The target, a DUF3992 domain-containing protein from Bacillaceae: MTCCIIEKLKRIQSEKQIKVDECFAVTPVFLINQEGEHFIASGISNGELFQTCYFKVISVNELRKCVVLELLVPCCMKTLCANKVLYRSDSRILIDISFFCGIGEVKIPVYDYLILKPSIKDKFEICFLTNENKTGVLWNNESNFANTATVTLHHKDTKNSSIKIILQTKENIYSLGVNKGESCSITVKDLECLKIESSKRKSKGQIDVQLNHIIKSIKYF

The starting design, a 90-residue minibinder: MKHDPEIEFDAESFQAVFGPLAKLVKTEEQADALAEELSEELDEETEELVKGETSDPERRQRLRELFEETKQENLERLREIMDESIEANQ

Predicted complex (target, then binder):
């Protein structure tokens, strides 16, 4: 009995995965326990608990008689019947094959779980004067999202002077400096704060910032 | 400081997630119900994104308007798929 189940699981594991019309050529399976009931497993998808009796075979360990299964998520939309479609998930379980006496295959279409990926881009300018006696904060990031930021520093004064700013990021500190008539740019990850260094002479500067906020994906299903 | 935000959903991901569900629609009543259910769920997600982006009420309102525009464009595309499914079922 267990040998037959292992042989079937190994055959299903080796099946080539082909995507046609956004549907994977995946053979969902169900398992029957020793009492003749469908095995039901619980997982989490999009922060919510779900239950399923349908699985994708990920790997089979014949020597240890265990299998890794991906939990396939039934459609949870109220408008449509559950069990008409399944979605892949990142939930996995390791189970001992010896707990089961049966295995079945089903022809239910399986779709990729896809993650909705909104993005926010923001552009702004900061005009400033350097301060003789102290480093000043020009801007603090108020967003909770990771980012990629392009910062351009312009010297806007007629004086022969230098302007230097500090870019505080999550992992590193960077600086940019310019002399009269110069501009320079840098792209950094996870910009948290922009600061201006103190200067002997008050000098006009401008910073142009483009933030691209890397919003955590919204997983549906 | 004058912010100039832009917002977009990845249209490919939106269609990949919801397109298969739209193809299961067989009646106008199902189409209306699915569109309403999706709109409510997207509104909830949008509010969390807006709150995470900024605390400024004016920026929050601007972001909500931009998200609403993008949501409506994507729902319109989905409605075309639902209408095709309804026609095929008649």
């Amino acid at each position: 009995m267990t040998c037959c189940i292992i042989e079937k699981l190994k055959r299903i594991q080796s099946e080539k995965q082909i995507k046609v019309d956004e549907c994977f050529a995946v053979t969902p399976v169900f398992l029957i326990n020793q009492e003749g009931e469908h095995f039901i497993a619980s997982g989490i998808s999009n922060g919510e608990l779900f239950q399923t009796c349908y699985f994708k075979v990920i790997s089979v360990n014949e020597l240890r008689k265990c299998v890794v299964l991906e939990l396939l998520v039934p459609c949870c939309m109220k408008t449509l019947c559950a069990n008409k479609v399944l979605y892949r998930s990142d939930s996995r379980i390791l189970i001992d094959i010896s707990f089961f006496c049966g295995i079945g295959e089903v022809k239910i279409p399986v779709y990729d779980y896809l993650i909705l990926k909104p993005s926010i881009k923001d552009k702004f300018e900061i005009c400033f004067l350097t301060n003789e006696n102290k480093t000043g904060v020009l801007w603090n990031n108020e967003s909770n999202f990771a980012n990629t930021a392009t910062v351009t520093l312009h010297h806007k004064d007629t004086k022969n002077s230098s302007i230097k700013i500090i870019l505080q990021t999550k992992e590193n500190i960077y600086s940019l400096g310019v002399n009269k008539g110069e501009s320079c740019s840098i792209t950094v990850k996870d910009l948290e704060c922009l600061k201006i260094e103190s200067s002997k002479r008050k000098s006009k500067g401008q910073i142009d910032v483009q933030l691209n906020h890397i919003i955590k994906s919204i997983k549906y299903f | 400081m004058k912010h100039d935000p832009e917002i977009e959903f990845d249209a490919e991901s939106f269609q990949a997630v919801f397109g298969p569900l739209a193809k299961l629609v067989k009646t106008e009543e199902q189409a209306d119900a699915l569109a309403e259910e999706l709109s409510e769920e997207l509104d909830e997600e949008t509010e969390e994104l807006v709150k995470g982006e900024t605390s400024d009420p004016e920026r929050r309102q601007r972001l909500r308007e931009l998200f609403e525009e993008t949501k409506q464009e994507n729902l319109e595309r989905l409605r075309e798929i639902m209408d095709e499914s309804i026609e095929a079922n008649q």

The site centred on the target strand running from S119 to K123, which paired with strand 1 of the binder through backbone hydrogen bonds. Binder helix 1 covered hydrophobic target loop residues, including L80, L114 and L116. Helix 2 stretched from target M77 to F145, and helix 3 reached target I120 and E142. All structures and binding effects described here, however plausible, were computed rather than measured.

Each round mutated the incumbent, the best binder design so far.

## Round 1: E37W/E41W

Two glutamates in helix 2 became tryptophans. E37 had rested against target M77 and K78 and hydrogen-bonded to K78 and T79, while E41 had no steady partner.

Predicted binding to the target after E37W/E41W was reduced, and the starting design stayed. Neither tryptophan could be placed reliably. Losing a carboxylate that accepted hydrogen bonds from the target loop may have hurt, as may the added bulk at either position.

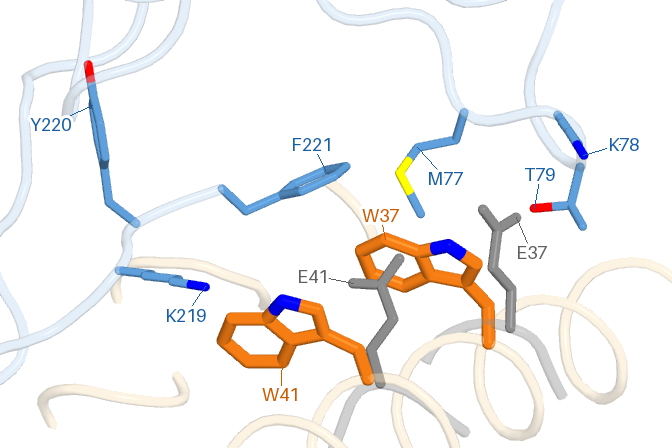
E37W/E41W near target M77 to T79 and K219 to F221, with old side chains gray, new ones orange and target residues blue. Only one of the repeated predictions is pictured each time, with dashes for its possible hydrogen bonds; the description keeps to bonds found in a majority of the models.

## Round 2: E8D/L49I

In strand 1, E8 had paired its backbone with target S119. In helix 2, L49 had touched target P118 and I215.

The E8D/L49I variant was predicted to bind more tightly than the incumbent and replaced it. D8 kept the backbone pairing, I49 met target F145, I215 and I218, and binder A33 gained contact with target T79. The branched isoleucine may fit this hydrophobic patch better, although neither mutation was tested alone.

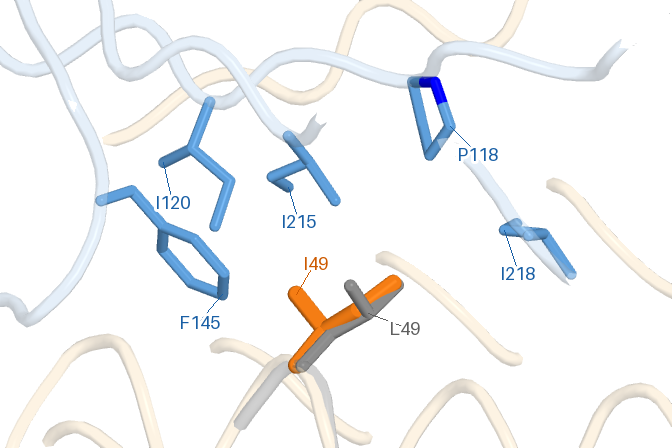
L49I among target P118, I120, F145, I215 and I218.

## Round 3: L24Q/E37P

L24 in helix 1 had leaned on target L80, and E37 had held the adjoining target residues M77 to T79.

L24Q/E37P was flagged as far looser in predicted binding, so the incumbent stood. Neither new residue had a dependable modelled position. Proline removes the glutamate's hydrogen bonds and tends to disrupt a helix, a plausible cause, but a polar glutamine beside target L80 could also have contributed.

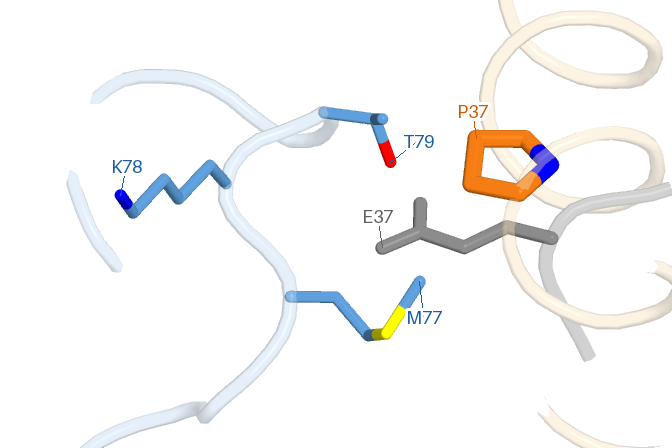
E37P beside target M77, K78 and T79.

## Round 4: L38I

L38 in helix 2, which had packed against target M77, became its isomer isoleucine.

Computed binding improved after L38I, and the mutation was carried forward. I38 only grazed M77. Elsewhere, binder M1 gained contact with target I126 and binder L63 lost target I120. These contacts do not readily explain the gain.

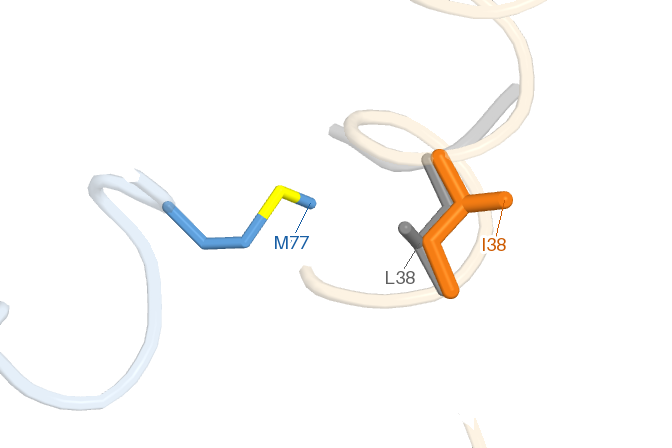
L38I next to target M77.

## Round 5: P5Y/I7V

Both mutations lay in strand 1, where P5 had brushed target K121 and D122, and I7 had packed against target I120.

The modelled complex with P5Y/I7V was tighter, making this variant the incumbent. Y5 lay against target I120 and D122, and V7 kept I120. Binder D10 and S13 gained target K117, while binder E45 shifted from target I218 to K219. Replacing proline, which suits strands poorly, may have helped, though V7's share is unknown.

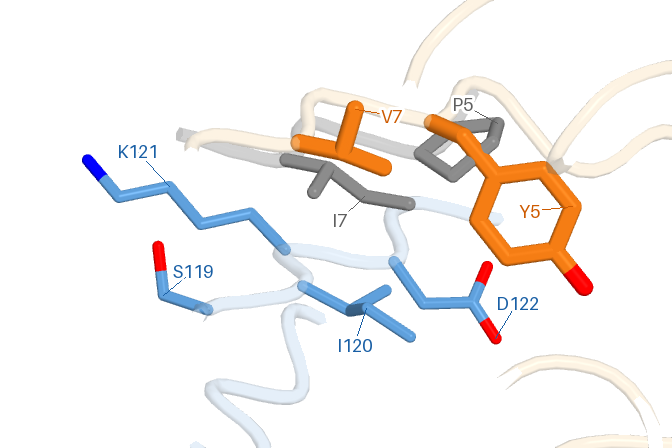
P5Y/I7V along target S119, I120, K121 and D122.

## Round 6: Y5I/E53R

Y5 had covered target I120 and D122. E53, in helix 2, had touched target I120 and hydrogen-bonded to S143 and H213, close to the like charge of D122.

Y5I/E53R came out looser than the incumbent in the prediction and was dropped. R53 formed salt bridges with target D122 and E142 but lacked the S143 bond. I5 made only glancing contacts, and binder M1 left target F124, I126 and W139. Lost packing may have outweighed the better charge pairing.

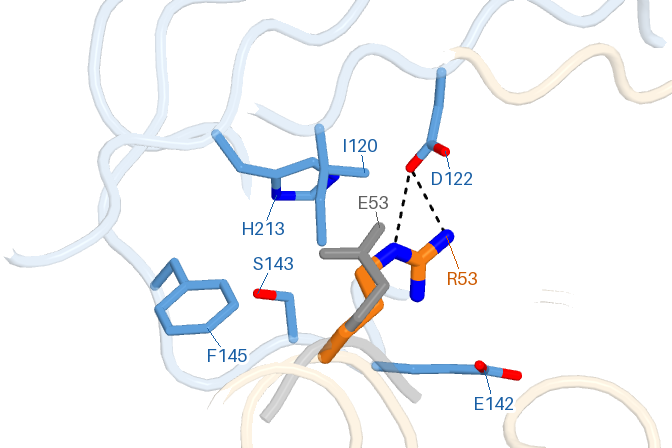
E53R among target I120, D122, E142, S143, F145 and H213.

## Round 7: L21R/L63M

L21 in helix 1 had contacted target L80 and F221. L63 in helix 3 was by now back against target I120.

Predicted binding after L21R/L63M was about unchanged, and neither mutation was kept. R21 lay against target M77 and F221 and hydrogen-bonded to Y87 and the F221 backbone, while M63 retained I120. The new bonds may only have repaid the cost of partly burying a charge.

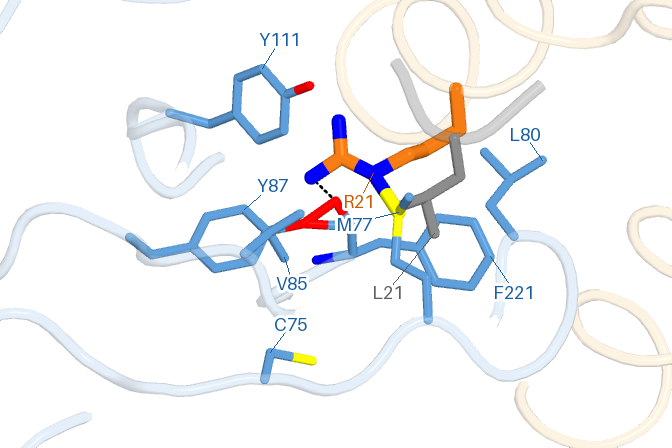
L21R near target M77, L80, Y87 and F221.

## Round 8: S13A/L34V

S13 in helix 1 had touched target L116 and K117, hydrogen-bonding to the latter's backbone. L34 in helix 2 had met target T79.

The S13A/L34V variant was expected to bind about as tightly as the incumbent, which remained. A13 lost the hydrogen bond and scarcely reached target I115 and L116, while V34 met target M77 and L80. Hydrophobic gains may have offset polar losses, or both may have mattered little.

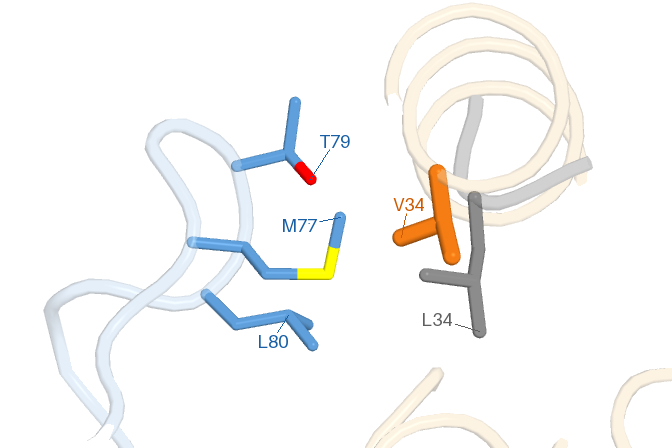
L34V beside target M77, T79 and L80.

## Round 9: L24T

L24, resting on target L80 and V85, became the smaller, more polar threonine.

The prediction flagged L24T as probably indistinguishable from the incumbent, and it was set aside. T24 only skimmed target L80, K84 and V85, but binder L21 picked up V85, perhaps compensating.

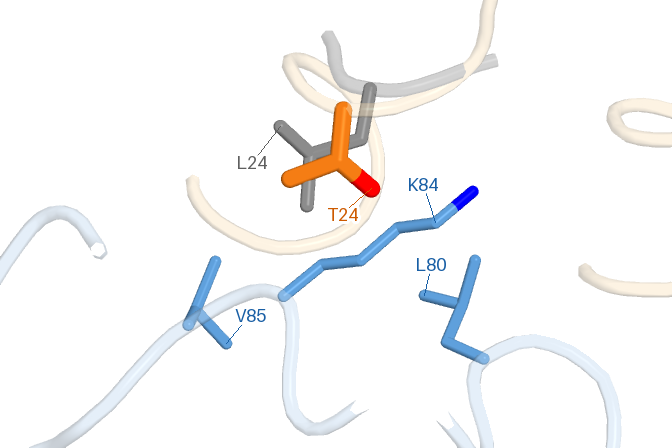
L24T facing target L80, K84 and V85.

## Round 10: E53Y

E53 had packed against target I120 and H213 and hydrogen-bonded to S143 and H213, with the acidic target D122 nearby.

Modelled binding after E53Y stayed about level, so glutamate remained. Y53 spread across target I120, D122, S143, F145 and H213 and hydrogen-bonded to D122. However, the old hydrogen bonds disappeared, and binder Y5 and L63 lost target I120, possibly cancelling any relief from charge repulsion.

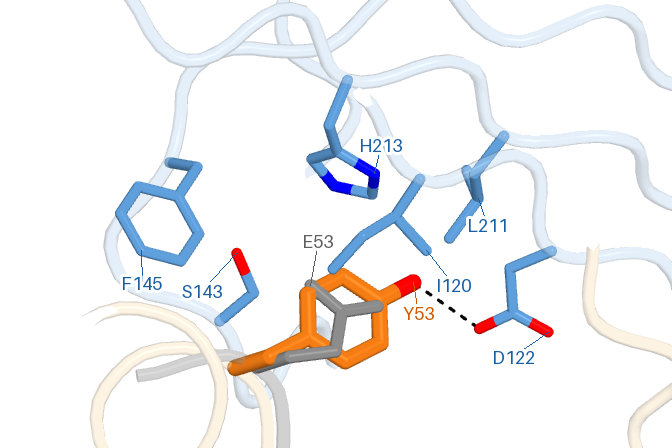
E53Y among target I120, D122, S143, F145 and H213.

## Round 11: M1E/F14V

The binder's N-terminal M1 had nestled against target F124, I126 and W139. F14 in helix 1 had touched target L116.

The complex with M1E/F14V was computed to be about as tight as before, and the incumbent stayed. E1 kept only F124, while V14 still reached L116. This suggests that methionine's wider packing was dispensable, and that its loss alone is a weak explanation for round 6.

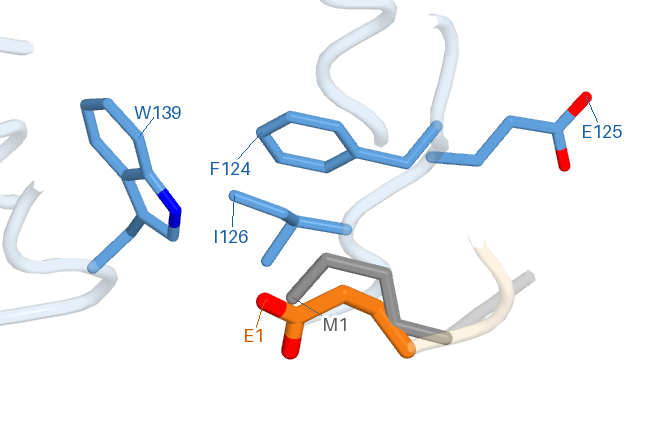
M1E near target F124, E125, I126 and W139.

## Round 12: L21Y

L21, in contact with target L80 and F221, gave way to an aromatic side chain.

L21Y registered as comparable to the incumbent in predicted affinity and was not adopted. Y21 reached target C75, C76, M77, L80 and V85, but left F221, and binder L24 lost target L80. The ring seems to have redistributed packing without improving it.

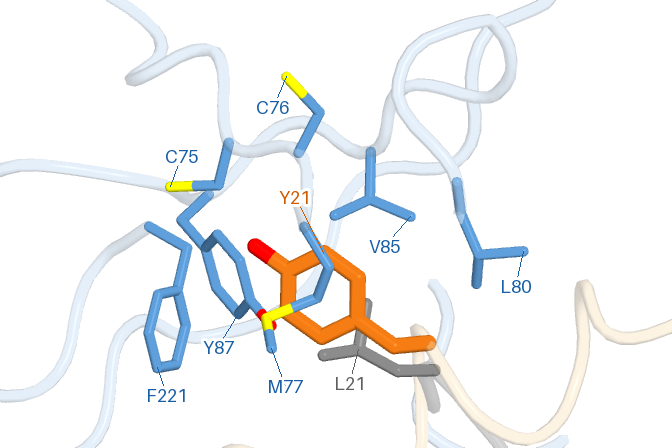
L21Y among target C75, C76, M77, L80, V85 and F221.

## Round 13: G52L

G52, near the end of helix 2, had formed a backbone hydrogen bond with target N144.

Expected binding after G52L was essentially unchanged, and glycine stayed. L52 preserved that bond and added packing against target N144 and F145. The backbone interaction may be what counts at this position.

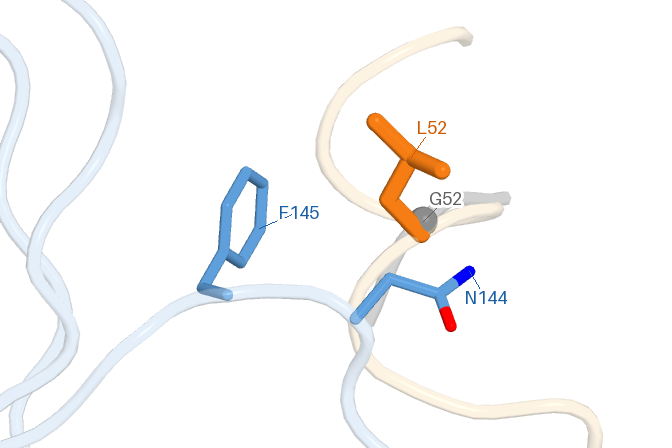
G52L beside target N144 and F145.

## Round 14: Y5H/G52M

Y5 had lain against target I120 and D122, and G52 had bonded to the backbone of target N144.

The Y5H/G52M variant was predicted to bind about as tightly as the incumbent and did not replace it. H5 kept only D122, while M52 made the same contacts as L52 had. Tyrosine's contact with I120 therefore appeared not to be essential.

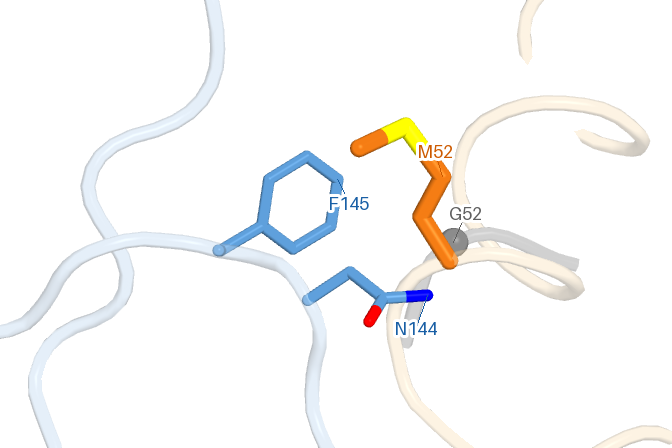
G52M beside target N144 and F145.

## Round 15: D8E/E45M

D8 had paired with the backbone of target S119. E45 in helix 2 had a hydrogen bond to target S217 and a salt bridge to K219.

D8E/E45M was flagged as roughly equal in computed binding, leaving the incumbent in place. E8 kept the pairing, and M45 packed against target L116, S217 and K219. Packing may have substituted for the lost polar interactions.

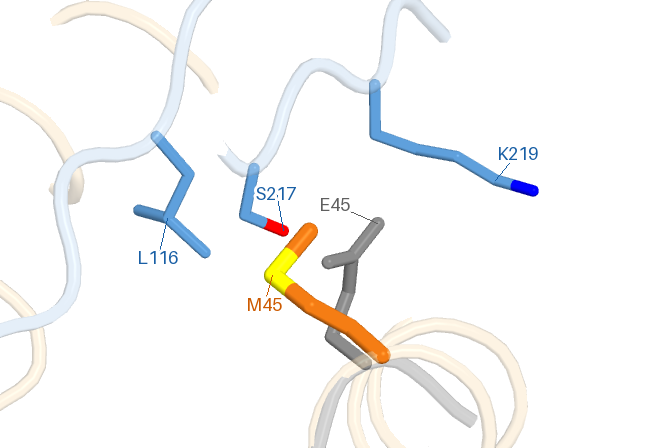
E45M near target L116, S217 and K219.

## What the predictions favor

The best design overall: MKHDYEVDFDAESFQAVFGPLAKLVKTEEQADALAEEISEELDEETEEIVKGETSDPERRQRLRELFEETKQENLERLREIMDESIEANQ

It carried P5Y/I7V/E8D/L38I/L49I and ranked far above the start in predicted binding, with a confidently modelled interface.

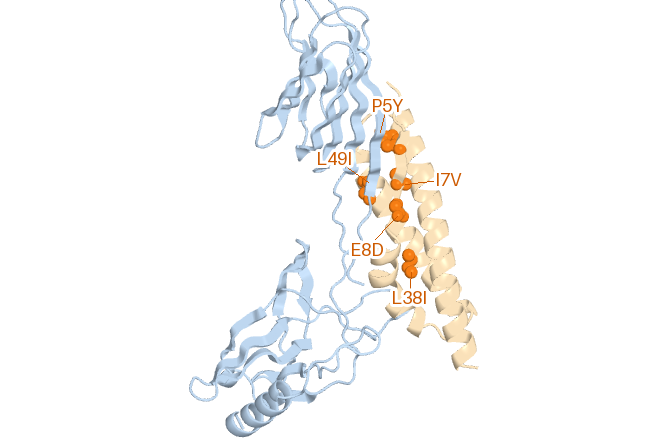
The whole complex, with the target pale blue, the binder pale orange and side chains that differ from the start as orange spheres.

The predictions favor a binder strand whose backbone at positions 4, 6 and 8 pairs with target K123, K121 and S119. Tyrosine at 5 with valine at 7 suited this strand, and histidine at 5 or either acidic residue at 8 appeared acceptable.

In helix 2, they favor isoleucine at 38 and, less certainly because it came in a pair, isoleucine at 49 against target F145 and I215. The best design also kept E37 hydrogen-bonded to target K78 and T79, and hydrophobic residues at 9, 14, 17 and 21 over target L116, F221 and L80.

Binder positions 21, 24, 52 and 53 tolerated quite different side chains, but extra contacts there brought no predicted gain. The combinations to avoid were those replacing E37 with tryptophan or proline, and Y5I/E53R despite its salt bridges. Each was a double mutation, so no single residue can take the blame.